The binder, an antibody Fv, covered a patch of a TY-Chap domain-containing protein from an unclassified Nocardioides. The patch was made of two helical segments, the neighbouring strands and the loops that join them, with leucines and a tyrosine lying among many acidic side chains. All structures and outcomes described here were computed, and none was tested in the laboratory.

Target sequence, possibly one domain of the protein: MGNGWQAFGHRLLRELSELPVGASLLVSEPDPEPSPAPARKWWQFTANRPRAVPGCYLQFQRWEEVVRAECVSGAYRVVSESAHAELMALGWSDPATQPARWGTDNYVYDADPDELEPLADLCVQSLELIGAKADAAWTWRVTGSA

Starting design: VH: QVQLQQSGPGLVKPSGTLSLTCAVSGASIILSHIWSWVRQSPGRGLEWIGGINSDRSTYYSPSLKSRVTMSVDQPKNQFSLHLTSVTAADTAVYYCARLNGFYFYWGQGTLVTVSS VL: DIQLTQSPSSLSVSVGDRVTITCRASQAISKLVAWYQQKPGKAPKLLLYAVDKLRSGVPSRFSGSGSGTDFTLTISSLQPEDFATYYCQHNSLLIFFGGGTKVEIK

Residues are numbered sequentially along each chain, not by an antibody scheme, and HC and LC mark the binder's heavy and light chains. Each design was made from, and compared with, the best one so far, called the reference.

## Design 1: HC G101->A / LC S56->K

HC G101, in CDR-H3, only grazed target A89, L90 and Y109, while LC S56, in CDR-L2, had no persistent contact. With alanine and lysine in their places, computed binding went down. The alanine rested against target L90, the lysine found no partner, and HC H33 gained a hydrogen bond to target E115. These contacts did not explain the loss, which could not be assigned to either mutation. The starting design remained the reference.

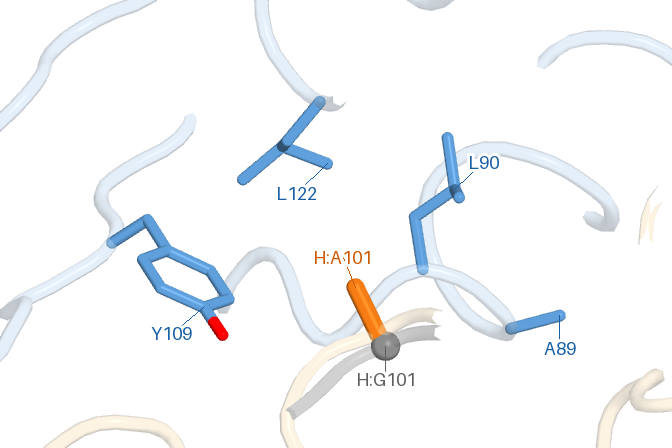
HC G101->A beside target A89, L90, Y109 and L122, with the old side chain in gray, the new one in orange and target residues in blue. Throughout, dashed lines are the polar contacts of just the one model drawn; some don't hold up in repeat predictions, and the text doesn't count them.

## Design 2: HC N53->T

HC N53, in CDR-H2, made no lasting contact with the target and was replaced by threonine. Predicted binding was unchanged. The threonine also stayed clear of the target, so one small polar residue probably served as well as another. The mutation was not kept.

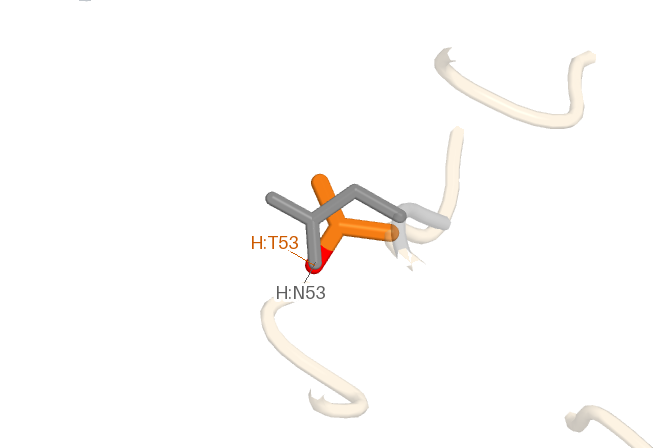
HC N53->T, with no target residue near enough to be drawn.

## Design 3: HC F102->L

The ring of HC F102, in CDR-H3, lay against target L90, D121 and L122. Exchanging it for leucine left computed binding about level. The leucine held on to D121 and L122 but no longer reached L90, suggesting that a sizeable hydrophobic side chain sufficed without being aromatic. The reference kept its phenylalanine.

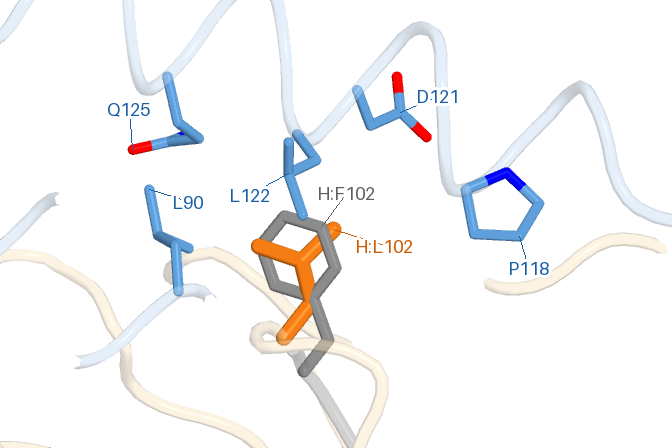
HC F102->L among target L90, P118, D121, L122 and Q125.

## Design 4: LC S30->G

LC S30, in CDR-L1, brushed target E86. When it became glycine, predicted binding was reduced. That faint contact disappeared, which seemed too little to explain the result; the extra backbone freedom of glycine may also have loosened the loop. The serine was retained.

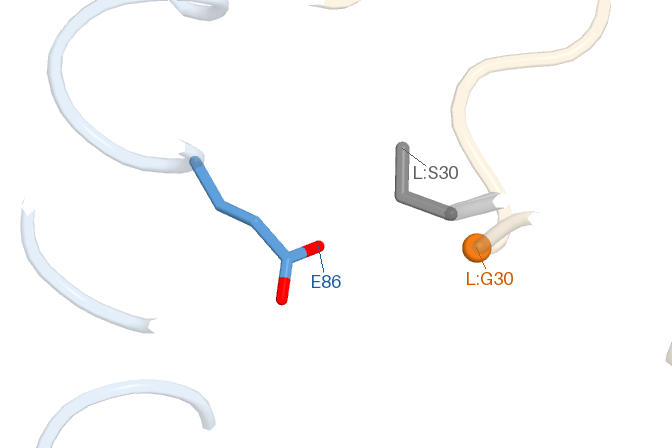
LC S30->G near target E86.

## Design 5: HC L31->R / HC H33->Y

Both mutations fell in CDR-H1, where HC L31 sat against target V66, A111 and D112, and HC H33 lightly touched E115. Predicted binding was essentially the same afterwards. The arginine kept the leucine's contacts, reached target D110, formed a salt bridge with D112 and hydrogen-bonded to the backbone of E65. The tyrosine lay against D112 and hydrogen-bonded to its side chain and backbone, and to E115. The cost of stripping water from these polar groups may have cancelled the new bonds, or one mutation may have offset the other. The pair was set aside.

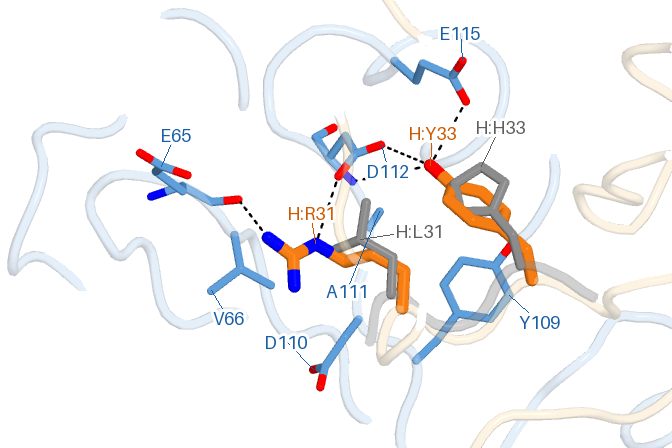
HC L31->R / HC H33->Y with target E65, V66, D110, A111, D112 and E115.

## Design 6: LC L32->W

LC L32, in CDR-L1, nestled against A89 and L90 on a target helix. With tryptophan there, computed binding went down sharply. The Fv could no longer be placed reliably on the target, so no new contacts could be described. The indole was plausibly too bulky for a site that leucine fitted closely, and the reference stood.

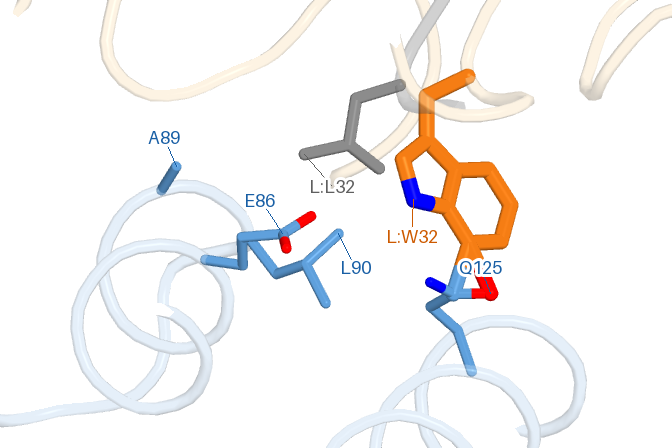
LC L32->W with target E86, A89, L90 and Q125.

## Design 7: HC N53->T / LC S92->N

This design paired the threonine at HC N53, a residue out of contact with the target, with asparagine at LC S92, a CDR-L3 residue that skimmed target A89. Predicted binding was improved. The threonine remained out of reach, and the asparagine touched A89 just as lightly, so the contacts offered no explanation. Because the threonine had been neutral alone, the asparagine was the likelier contributor, although it was never tried by itself. Both mutations entered the new reference.

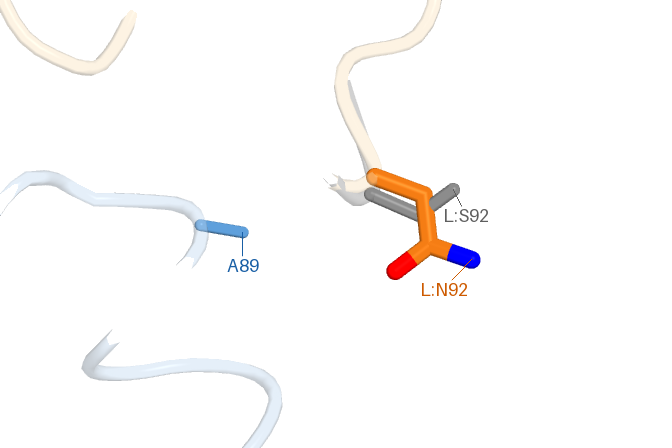
LC S92->N next to target A89.

## Design 8: LC S30->E / LC L32->I

In CDR-L1, LC S30 lay at the fringe of target E86 and LC L32 leaned on A89 and L90. Substituting glutamate and isoleucine greatly reduced predicted binding. The glutamate pressed against E86, bringing like charges together, and the isoleucine kept L90 but lost A89. Repulsion and the poorer fit of a beta-branched side chain could each have contributed. Neither mutation was carried forward.

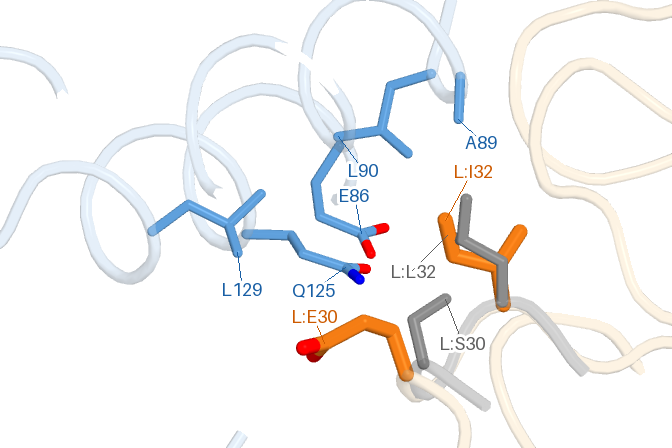
LC S30->E / LC L32->I facing target E86, A89, L90, Q125 and L129.

## Design 9: HC H33->Y / LC A50->L

In the reference, HC H33 made only glancing contact with target Y109 to D112 and E115, and LC A50, in CDR-L2, just reached Q125. Computed binding went up with tyrosine and leucine at these positions. The tyrosine settled against target Y109 and D112 and hydrogen-bonded to E115 and the D112 backbone. The leucine extended to target D121 and Q125, and nearby LC K53 gained a salt bridge with E117. Both larger side chains appeared to fill space left open before, though their shares could not be separated. This design became the reference.

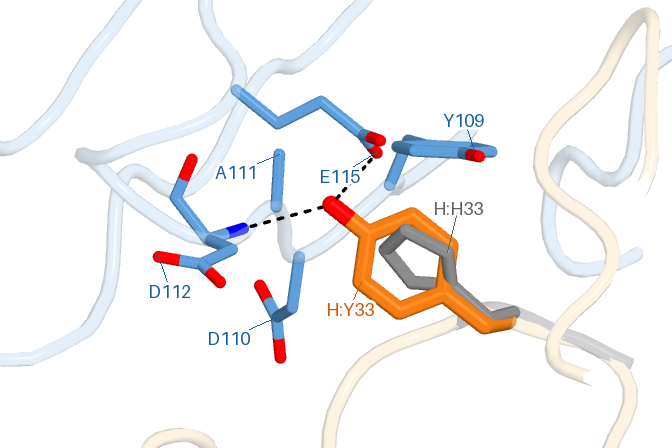
HC H33->Y alongside target Y109, D110, A111, D112 and E115.

## Design 10: HC Y33->A

HC Y33, which lay against target Y109 and D112 and bonded to E115 and the D112 backbone, was cut back to alanine. Predicted binding was reduced. The alanine lost touch with the target, HC R98 lost its salt bridge to D112, and HC F102 left P118. New contact between HC Y105 and target E115, including a hydrogen bond, evidently did not compensate. This single mutation indicated that the tyrosine contributed in its own right, and it stayed in the reference.

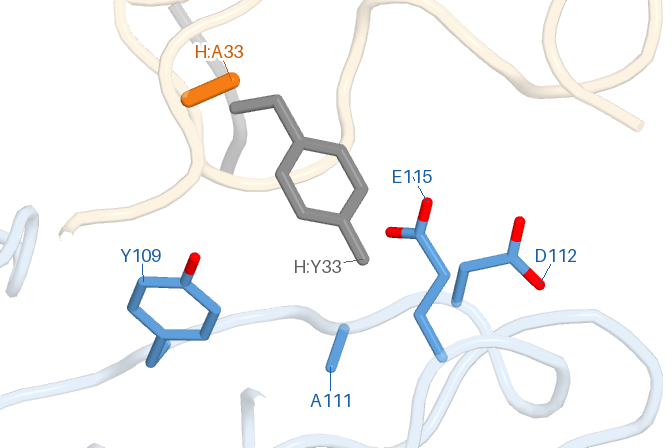
HC Y33->A opposite target Y109, A111, D112 and E115.

## Design 11: HC N100->K

HC N100, in CDR-H3, was loosely in touch with target Y109, E115 and P118. On its replacement by lysine, computed binding went down steeply. The lysine did form a salt bridge with E115, but HC L31 came away from target A111 and D112, and HC Y33 no longer lay against D112. The long side chain probably displaced CDR-H1, costing more than the charge pair returned. The asparagine was kept.

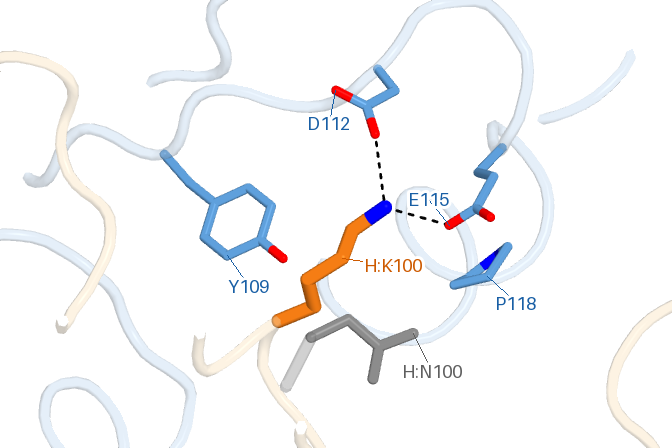
HC N100->K with target Y109, D112, E115 and P118.

## Design 12: HC G101->L / LC N92->V

HC G101 lay just within reach of target A89, L90 and Y109, and LC N92 grazed A89. With leucine and valine introduced together, predicted binding was severely reduced. No trustworthy arrangement of the complex emerged, leaving the cause uncertain. Leucine may have been too large for the gap beside target L90, but the valine could also have been responsible. Both were discarded.

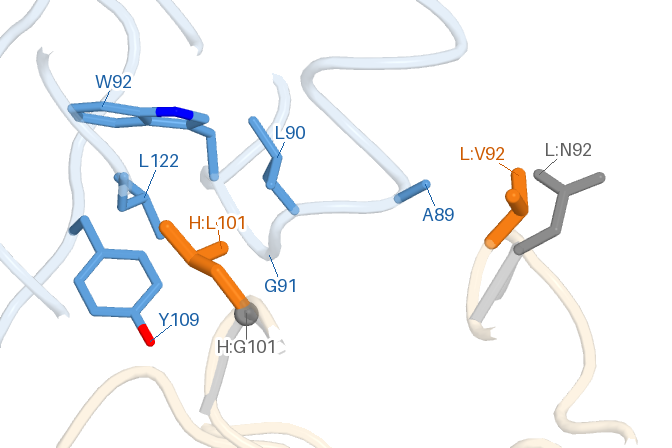
HC G101->L / LC N92->V laid onto the reference pose, with target A89, L90, G91, W92, Y109 and L122.

## Design 13: HC Y33->L / LC Y49->W

HC Y33 contacted target Y109, D112 and E115, while the framework residue LC Y49 lay against D121 and hydrogen-bonded to it. Changing them to leucine and tryptophan sent computed binding far down. The leucine made none of the tyrosine's hydrogen bonds and only brushed Y109. The tryptophan preserved the interactions with D121 and added contact with E117. Elsewhere, HC S32 and HC Y105 gained hydrogen bonds to target Y109 and E115, respectively. Losing HC Y33 was a likely cause, in keeping with design 10, but a penalty from the tryptophan could not be excluded. The reference was unaltered.

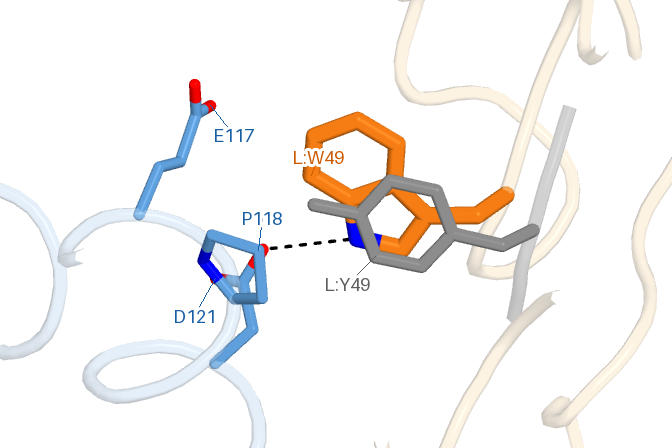
LC Y49->W beside target E117, P118 and D121.

## Design 14: HC G101->A

HC G101, still in marginal contact with target A89, L90 and Y109, was changed to alanine on its own. Predicted binding was improved. The methyl group met L90, while HC F102 gave up its contact with that residue. Alanine probably filled a small hydrophobic gap and may have stiffened CDR-H3. The loss in design 1 could therefore have come from LC S56->K, or from the different background. The mutation was adopted into the reference.

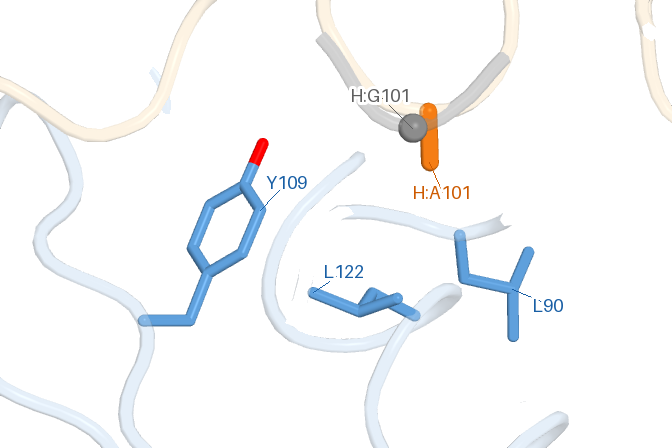
HC G101->A with target L90, Y109 and L122.

## Design 15: HC S32->P

HC S32, in CDR-H1, lay along target Y109 and D110 and hydrogen-bonded to the D110 backbone through both its own backbone and its side chain. Proline in its place brought a large drop in computed binding. The ring still touched Y109 and D110, but the hydrogen bonds were gone. Proline has neither an amide hydrogen nor a hydroxyl, so it presumably could not pair with this target strand. The serine was retained.

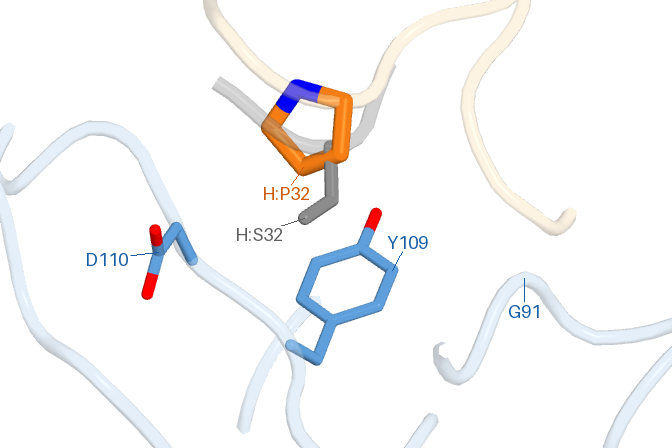
HC S32->P against target G91, Y109 and D110.

## The final design and the target's preferences

Design 14 was the best overall, carrying HC H33->Y / HC N53->T / HC G101->A / LC A50->L / LC S92->N. Its predicted binding was much improved over the start, and its interface was modelled with confidence.

Final design: VH: QVQLQQSGPGLVKPSGTLSLTCAVSGASIILSYIWSWVRQSPGRGLEWIGGITSDRSTYYSPSLKSRVTMSVDQPKNQFSLHLTSVTAADTAVYYCARLNAFYFYWGQGTLVTVSS VL: DIQLTQSPSSLSVSVGDRVTITCRASQAISKLVAWYQQKPGKAPKLLLYLVDKLRSGVPSRFSGSGSGTDFTLTISSLQPEDFATYYCQHNNLLIFFGGGTKVEIK

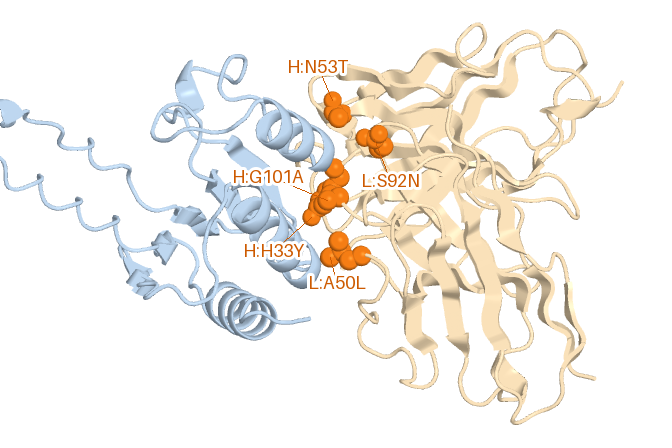
The final complex, with the target in pale blue, the binder in pale orange and side chains that differ from the start as orange spheres.

Along the target stretch from Y109 to E115, the predictions favored precise hydrogen bonding: serine at HC 32 to pair with the D110 backbone, tyrosine at HC 33 against D112, and a compact polar residue at HC 100. Around target L90 and L122 they favored closely sized hydrophobic groups, namely alanine at HC 101, leucine at LC 32, and phenylalanine or leucine at HC 102. Leucine at LC 50 and asparagine at LC 92 were favored only as members of pairs. The acidic surface was met by HC R98 at target D112 and E115, by LC K53 at E117 and D121, and by LC Y49 at D121, although none of these was varied alone.

Added positive charge never improved predicted binding in the designs that carried it, even where new salt bridges formed. The predictions also argued against proline at HC 32, a small or purely aliphatic residue at HC 33, lysine at HC 100 and glycine at LC 30. Bulky side chains beside target L90 were disfavored too, as was, less certainly, an acidic residue facing E86.